# Mutating an antibody against MazG

The target is the nucleoside triphosphate pyrophosphohydrolase MazG from Eubacteriales.

Target sequence: MSPLSRSYKIQKRAAEVGFDWPDVEGAILKIKEELLEFTEEYDNNDADKMEAEFGDLLFALVNMARFLKINPDVALNRTINKFIDRFEYIENNSTKDLKHMTLTEMDELWEKSKFQ

Starting antibody Fv, numbered sequentially along each chain: VH: QVQLVQSGAEVKKPGASVKVSCKASGYRSTPGEIHWVRQAPGQGLEWMGTILFILGETNYAQKFQGRVSMTRDTSTSTVYMELSSLRYEDTAVYYCARFRLVKPGYYSYESYGYLDYWGQGTLVTVSS VL: QSVLTQPASVSGSPGQSITISCTGTSSYDIGDDYISWYQQHPGKAPKLMIYEDSKRASGVSSRFSGSKSGNTASLTISGLQAEDEADYYCFSGAFGEDAVFGGGTKLTVL

Predicted starting complex, target first:
């Protein structure tokens, strides 16, 4: 079971016994809090604490998904597939080796890929 | 070591606007949530509002709603506070300060915090 | 007027202990808040002394302590010294919500 699905399932179990916010607004506020906490650990250059806060951020995003009945694995896979398709467009429509392209040149092909 | 460096003193006429900057500096310095606080001569500290740097989200004290605007520039790690329609009573030292969270229980609605670093202050004088 | 009430002034002699109070109202109870305390010398920015009701900020003397009971937070300074003469403010603020400072207390060392 993926970590996203495991998070969703454990949060649902907790909610069944009343360990939850009353609505999605609590989850949204928590996401903002975890972003702030991550930046605090980034400023401290503490790798272990940054990883912990990043995990907390991912967990908070899953909470929001759960309130909104979004499957977080499905949602992330949709973005992954979109990225792959657009990057393949860059590879297939480049006139030179990708390592010789500037970021600007690749960005132009990326934008064109949106209309395919 | 985080430092908050503010722009220099300003003299303004009634009805004008002032824009004060607050720049976070130091290794990997990120402003976080910045609070703006002012202090009129001989008076206490007065909270004006906040900006959450990473999202640009703001929250203003009701007293200043409609006259204050807080913005940020992500490329320079700088926040700005602009106060418009200045009056004589807006003469004050304006401080920026960085907010840090105190972490309560996971599903708590209220996450209290404190202001760990302060800018040096910017004197704004409103006079004819 | 602030919803956090502090005495306007307190005084003490060197070596004594003093306490500065910070009290909420009936409609603004601070019992579940986390209160912080700031020291301000003339012409200087405020400095964090106490956070989470009772934790000392880095580099702050153990002569400073904080507590909270019911709707009142307290800052206690023991072994009072001349450099403690300053203004002191309490603060309550939650992420994403309005914050407030107490009215401030001028400490005089006699």
């Amino acid at each position: 079971m993926s970590p996203l699905s495991r998070s969703y399932k454990i949060q649902k179990r907790a909610a069944e016994v009343g360990f939850d916010w009353p609505d999605v607004e609590g989850a949204i506020l928590k996401i903002k809090e975890e972003l702030l906490e991550f930046t605090e650990e980034y400023d401290n250059n503490d790798a272990d604490k940054m990883e912990a806060e990043f995990g907390d951020l991912l967990f908070a995003l899953v909470n929001m998904a759960r309130f909104l009945k979004i499957n977080p694995d499905v949602a992330l896979n949709r973005t992954i597939n979109k990225f792959i398709d657009r990057f393949e467009y860059i590879e297939n429509n480049s006139t030179k080796d990708l390592k010789h392209m500037t970021l600007t040149e690749m960005d132009e092909l990326w934008e064109k890929s949106k209309f395919q | 070591q985080v430092q908050l460096v503010q722009s220099g003193a300003e003299v303004k006429k009634p009805g004008a606007s002032v824009k004060v900057s607050c720049k976070a500096s130091g290794y990997r310095s990120t402003p976080g949530e910045i609070h703006w606080v002012r202090q009129a001569p001989g008076q206490g500290l007065e909270w004006m509002g906040t900006i959450l740097f990473i999202l640009g989200e703001t929250n203003y004290a009701q007293k200043f709603q409609g006259r204050v605007s807080m913005t940020r520039d992500t490329s320079t790690s700088t926040v700005y506070m602009e106060l418009s329609s200045l009056r004589y009573e807006d003469t004050a030292v304006y401080y920026c300060a960085r907010f840090r969270l105190v972490k309560p229980g996971y599903y708590s609605y209220e996450s209290y915090g404190y202001l760990d670093y302060w800018g040096q202050g910017t004197l704004v004088t409103v006079s004819s | 007027q602030s919803v956090l009430t502090q005495p306007a002034s307190v005084s003490g002699s060197p070596g004594q202990s003093i306490t500065i109070s910070c009290t909420g109202t009936s409609s603004y109870d601070i019992g579940d808040d986390y209160i912080s305390w700031y020291q301000q010398h003339p012409g200087k920015a405020p400095k964090l002394m106490i956070y989470e009701d009772s934790k000392r900020a880095s580099g702050v003397s153990s002569r400073f302590s904080g507590s909270k009971s019911g709707n009142t937070a307290s800052l206690t300074i023991s072994g009072l010294q001349a450099e403690d003469e300053a203004d002191y403010y309490c603060f309550s603020g939650a992420f994403g919500e309005d914050a407030v400072f107490g009215g401030g207390t001028k400490l005089t060392v006699l």

Every structure and every gain or loss in binding described here is a computational estimate, not a measurement.

1. Heavy F99W and L101R in CDR-H3, with light A57P in CDR-L2, make predicted binding weaker. Neither this mutant nor the starting design can be placed reliably on MazG, so contacts offer no explanation. The start remains the parent, the design that receives the next mutations.

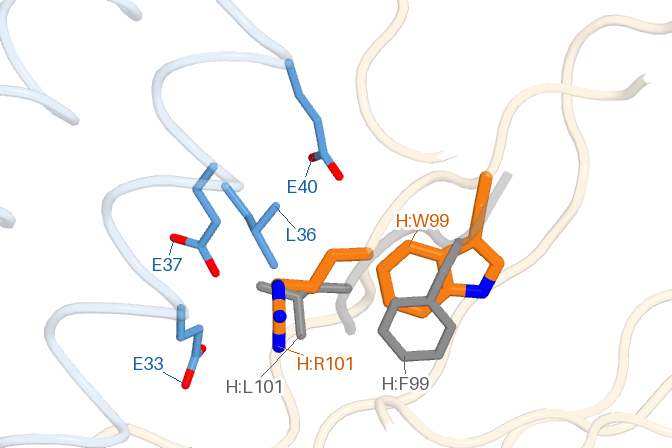
Heavy L101R and F99W near target E33, L36, E37 and E40, with old side chains in gray, new ones in orange and target residues in blue. The close-ups each come from a single predicted structure, whose polar contacts are dashed; some don't hold up in repeat predictions, and the text doesn't count them.

2. Heavy L52E in CDR-H2 with heavy S111R in CDR-H3 is computed to be unfavorable. Both mutations add charge, but there is still no dependable model of the complex to show what those charges meet.

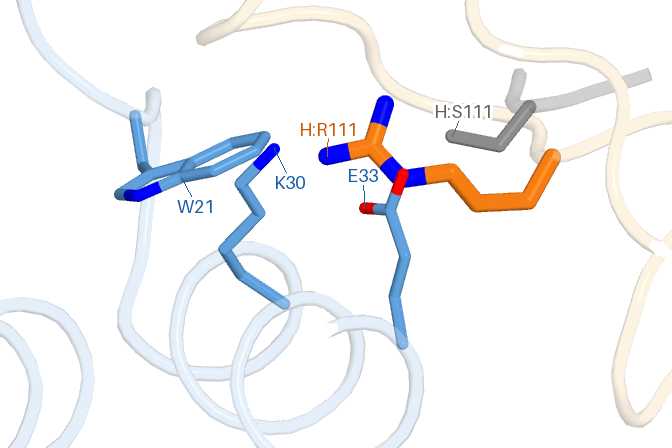
Heavy S111R near target W21, K30 and E33.

3. With heavy R28Y in CDR-H1 and heavy L101I and Y109P in CDR-H3, predicted binding is stronger, and this mutant becomes the parent. A defined complex emerges: heavy I101 rests against target E33 and L36, while heavy Y28 grazes target D43 and heavy P109 grazes target L29. Proline may stiffen the loop, but the mutations cannot be credited separately.

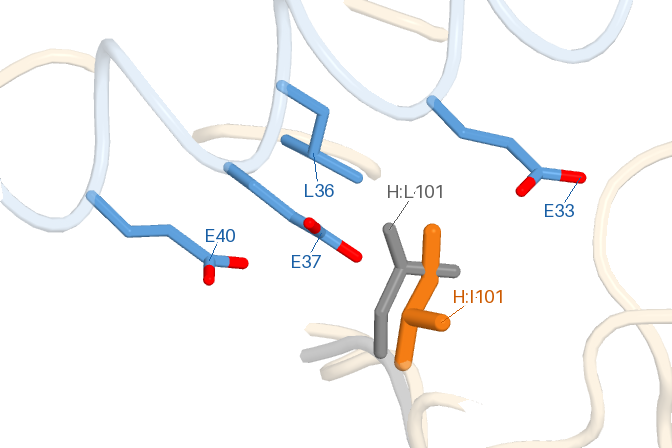
Heavy L101I near target E33, L36, E37 and E40.

4. Heavy Y106F and S111T in CDR-H3, plus light Y34G in CDR-L1, make predicted binding much weaker. In the parent, heavy Y106 lies against target W21, K30 and F59, heavy S111 hydrogen-bonds to target E33, and light Y34 has no consistent contact. The mutant has no reliable placement. Losing a hydroxyl, crowding the serine's site or loosening the light loop could each be responsible.

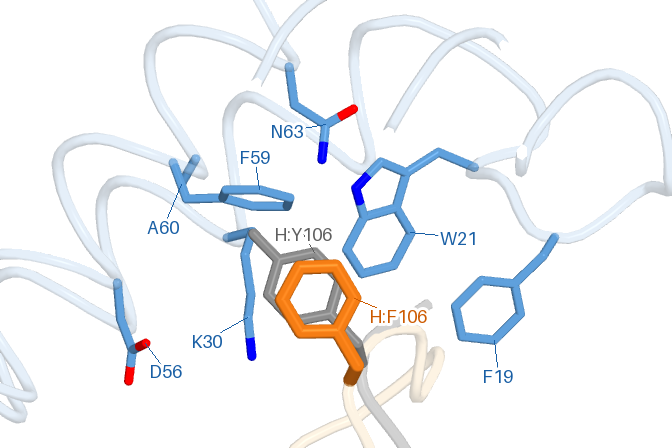
Heavy Y106F among target residues including W21, K30 and F59.

5. Heavy Y28R with heavy I101R is computed to be strongly unfavorable. The parent's faint contact with target D43 and its packing against target E33 and L36 give way to an uncertain complex. This pair alone cannot show which arginine is costly.

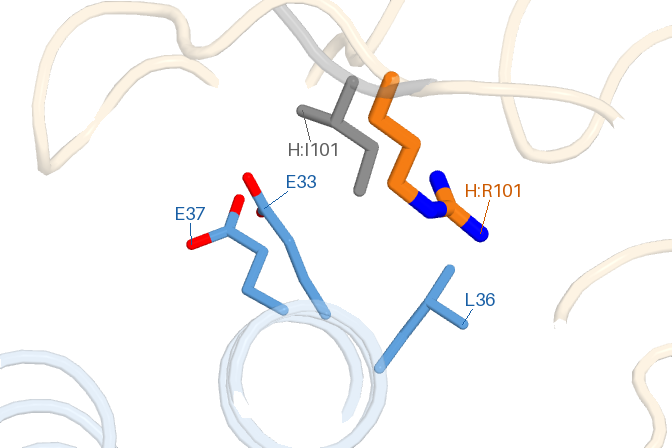
Heavy I101R near target E33, L36 and E37.

6. Heavy Y28R and I101R, now joined by heavy E33L in CDR-H1, give weaker predicted binding. The parent's heavy E33 only brushes target L36. Leucine should suit that nonpolar neighbor, but the mutant's placement is too uncertain to tell.

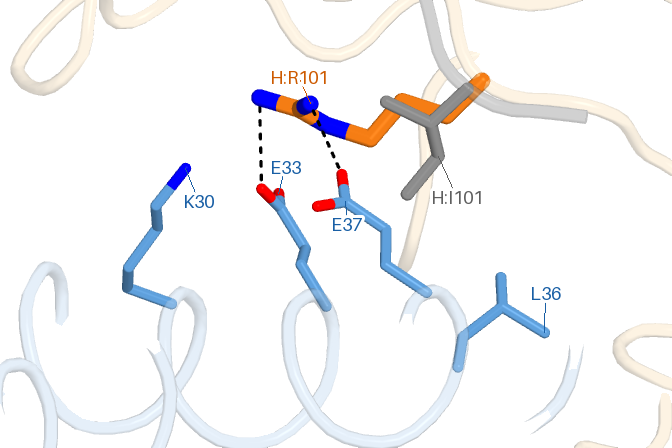
Heavy I101R near target K30, E33, L36 and E37.

7. Heavy I101R alone makes predicted binding much weaker and leaves no trustworthy complex. Despite the acidic target residues nearby, this parent's loop apparently accommodates a compact isoleucine against target E33 and L36 better than a long, charged arginine.

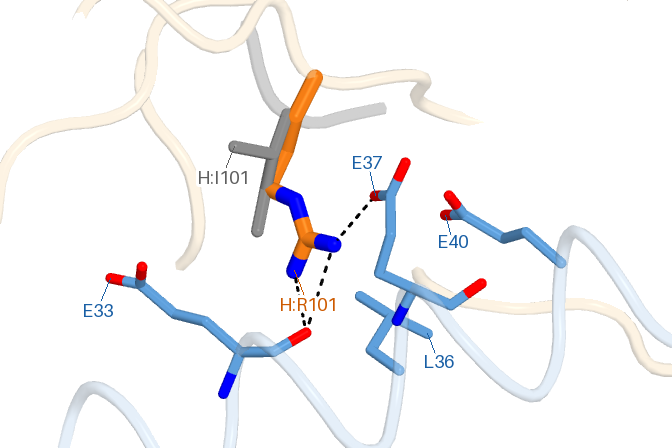
Heavy I101R near target E33, L36, E37 and E40.

8. Heavy Y28R with heavy E33L is computed to be favorable, and both carry forward. Where tyrosine skimmed target D43, heavy R28 lies along target Y42 and N45 and hydrogen-bonds to the latter. Heavy L33 makes a hydrophobic contact with target L36. Only heavy position 101 separates this design from mutant 6, so arginine there accounts for that earlier loss.

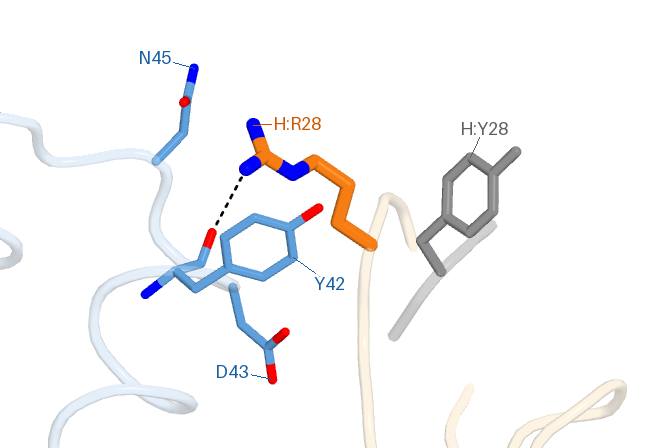
Heavy Y28R near target Y42, D43 and N45.

9. Heavy F99W, I101R and E110G, all in CDR-H3, strengthen predicted binding and give a new parent. Heavy W99 trades a glancing contact with target E40 for packing against target L36. Heavy R101 now forms salt bridges with target E33, E34, E37 and E53, despite the like charge of target K30 nearby. Heavy G110 lightly meets target L29 and E33, and heavy S111 gains a backbone hydrogen bond to target E33. Why does arginine fit now? This design is mutant 6 plus F99W and E110G, so one or both change the setting. Removing a glutamate with no steady contact may ease repulsion or free the loop, and tryptophan with arginine was not enough in mutant 1.

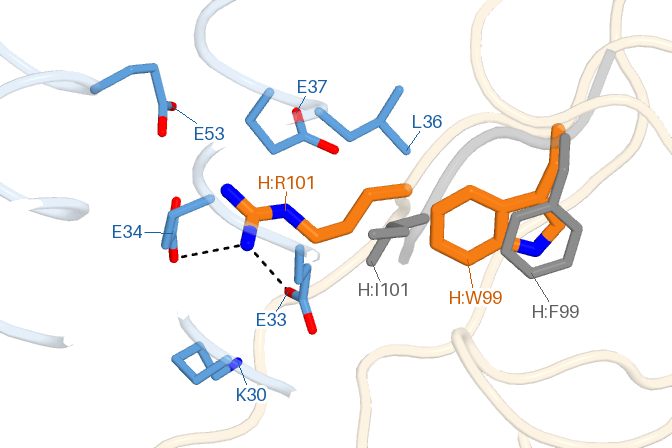
Heavy I101R and F99W near target K30, E33, E34, L36, E37 and E53.

10. Heavy E57K in CDR-H2, heavy R101Y and light G96A in CDR-L3 are together computed to be strongly unfavorable. The complex becomes uncertain, probably for electrostatic reasons. Lysine reverses the charge that paired heavy E57 with target K32, and tyrosine cannot replace the salt bridges of heavy R101. Light G96 had only marginal contact with target L29.

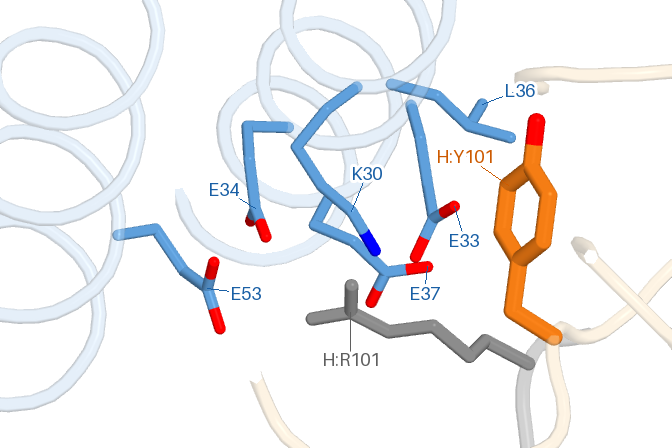
Heavy R101Y, laid onto the parent's pose, near target E33, E34, E37 and E53.

11. For heavy T30I in CDR-H1, I54M in CDR-H2 and W99M, predicted binding is much weaker, with no reliable placement. Isoleucine lacks the hydroxyl that heavy T30 offers target D43. Flexible methionines may also fit less snugly than heavy I54 does against target L35 and T39, or heavy W99 against target L36.

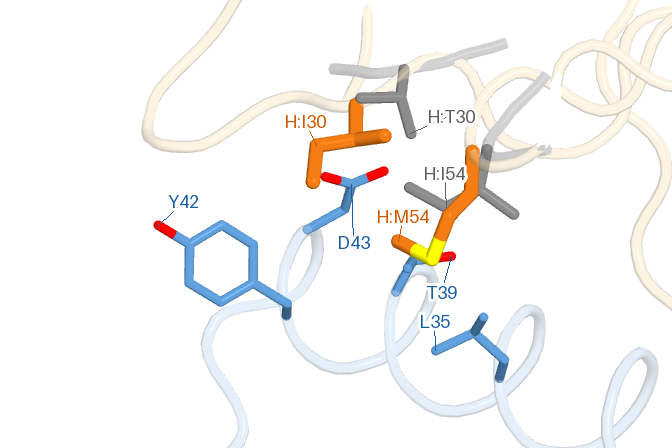
Heavy T30I and I54M near target L35, T39, Y42 and D43.

12. Heavy R28I, R101I and Y106F weaken predicted binding. Heavy I28 loses the hydrogen bonds to target Y42 and N45, and heavy I101 still touches target E33 and E37 but makes no salt bridges. Heavy F106 settles against target F19 and F59, while heavy Y107 and S108 lose their backbone hydrogen bonds to target W21. The new packing apparently cannot repay the polar losses.

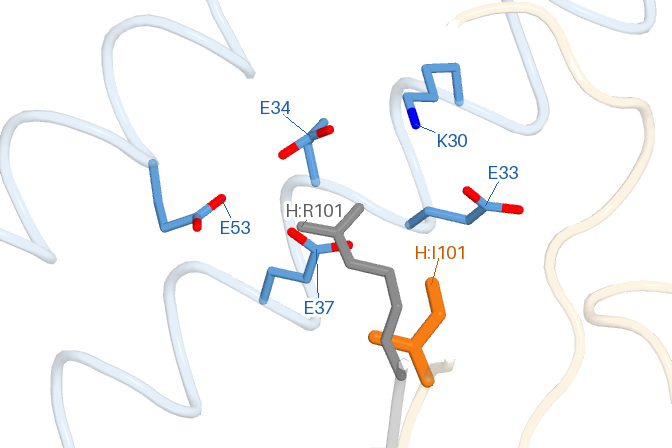
Heavy R101I near target K30, E33, E34, E37 and E53.

13. Heavy R28Y with heavy F53Y in CDR-H2 is computed to be unfavorable. Heavy position 53 has no steady contact either way, whereas heavy position 28 swaps hydrogen bonds to target Y42 and N45 for a brush with target D43. Farther away, heavy R101 loses its salt bridge to target E53, and heavy L55 comes off target K32.

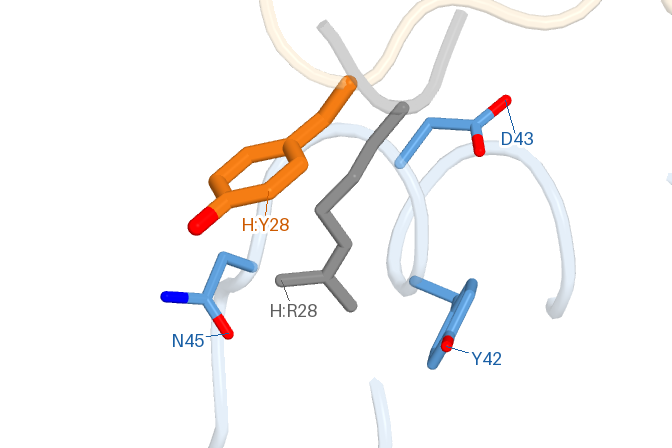
Heavy R28Y near target Y42, D43 and N45.

14. Heavy R100I, Y107F and S111E in CDR-H3 make predicted binding much weaker, and the complex is no longer well defined. The mutations remove a positive charge near target E40, delete the hydroxyl that bonds to target N63, and replace a hydrogen-bond partner of target E33 with a like charge. Any of these could contribute.

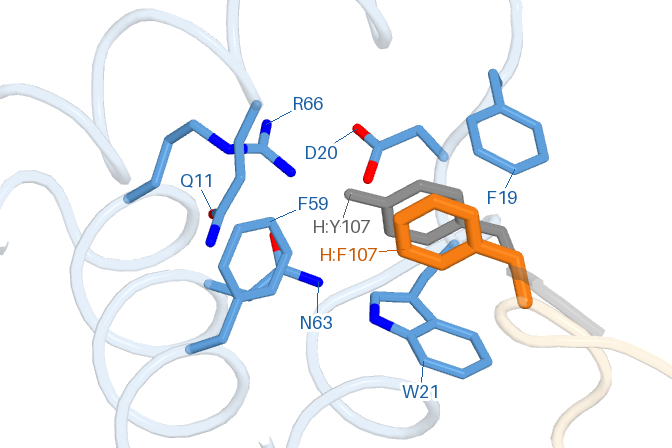
Heavy Y107F among target residues including F19, D20, W21 and N63.

15. Heavy S108V and G110S, with light F95Y in CDR-L3, are computed to be strongly unfavorable, leaving no dependable placement. In the parent, heavy S108 makes a backbone hydrogen bond to target W21, heavy G110 skims target L29 and E33, and light F95 nestles among target L29, K32, E33 and L36. Each replacement is larger, so crowding is a plausible cause.

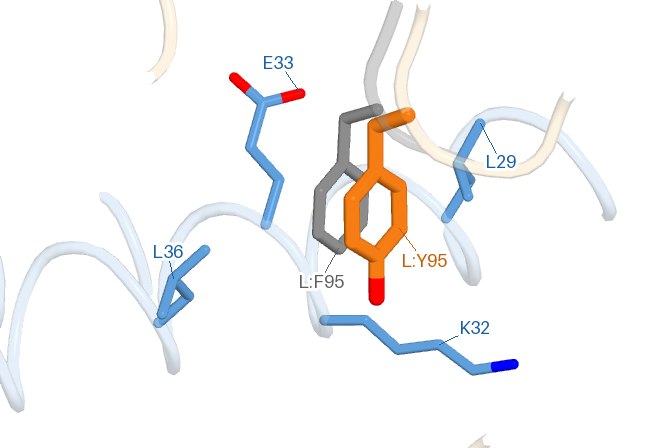
Light F95Y, laid onto the parent's pose, near target L29, K32, E33 and L36.

16. With heavy T30F, heavy P104S in CDR-H3 and light D53V in CDR-L2, predicted binding is stronger, and all are kept. Heavy F30 gives up a side-chain hydrogen bond to target D43 but keeps the backbone one and lies against target T39 and D43. Heavy S29 adds a backbone hydrogen bond to target D43, heavy Y27 takes over from heavy R28 against target N45, and heavy L33 regains packing against target L36. Heavy S104 and light V53 have no steady contact, though indirect effects remain possible.

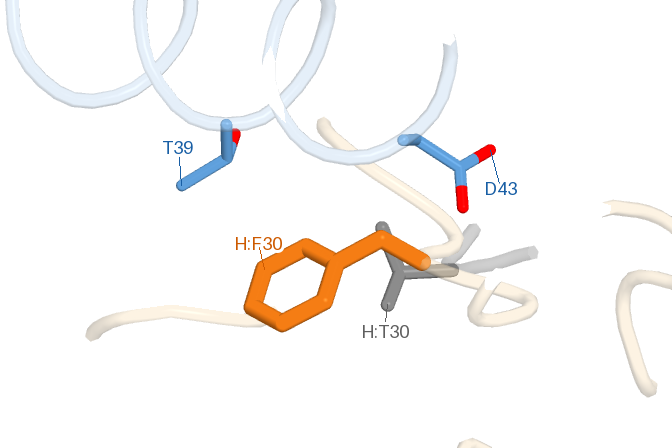
Heavy T30F near target T39 and D43.

17. Heavy Y27N in CDR-H1 is computed to be favorable and is kept. The contacts do not explain why. Heavy position 27 stops touching target N45, heavy R28 lets go of target Y42, and heavy L33 loses its packing against target L36.

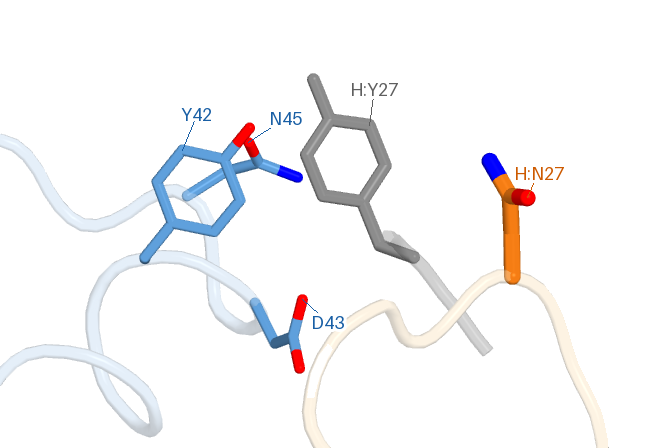
Heavy Y27N near target Y42, D43 and N45.

Mutant 17 is the best design overall, with a confidently modelled interface and much stronger predicted binding than the start. It carries heavy Y27N, T30F, E33L, F99W, L101R, P104S, Y109P and E110G, plus light D53V.

Final sequence: VH: QVQLVQSGAEVKKPGASVKVSCKASGNRSFPGLIHWVRQAPGQGLEWMGTILFILGETNYAQKFQGRVSMTRDTSTSTVYMELSSLRYEDTAVYYCARWRRVKSGYYSPGSYGYLDYWGQGTLVTVSS VL: QSVLTQPASVSGSPGQSITISCTGTSSYDIGDDYISWYQQHPGKAPKLMIYEVSKRASGVSSRFSGSKSGNTASLTISGLQAEDEADYYCFSGAFGEDAVFGGGTKLTVL

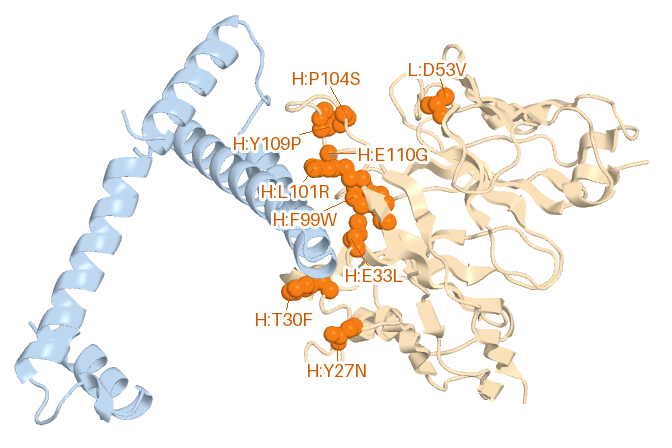
The whole final complex, with MazG in pale blue, the antibody in pale orange and side chains that differ from the start as orange spheres.

Against MazG's acidic helical surface, the predictions favor well-placed positive charge. Heavy R101 pairs with target E33, E34, E37 and E53, heavy R98 and R100 with target E40, and heavy R28 with target E40 and D43. Heavy E57 supplies the opposite charge for target K32. Context matters, since arginine at heavy 101 is favored only alongside heavy W99 and G110.

The predictions also favor hydrophobic cover. Heavy L52, heavy W99 and light F95 surround target L36, heavy I54 and L55 meet target L35, and heavy F30 lies on target T39 and Y42. Around target W21, heavy Y106 and Y107 provide aromatic packing, supported by backbone hydrogen bonds from heavy Y107 and S108. The small, polar heavy S111 holds target E33.

The changes to avoid, in these predictions, are removing the established arginines, reversing the charge at heavy 57, putting an acid at heavy 111, stripping the hydroxyls from heavy 106 and 107, and enlarging heavy 108, heavy 110 or light 95. These warnings come from combined mutations, so each is less certain on its own.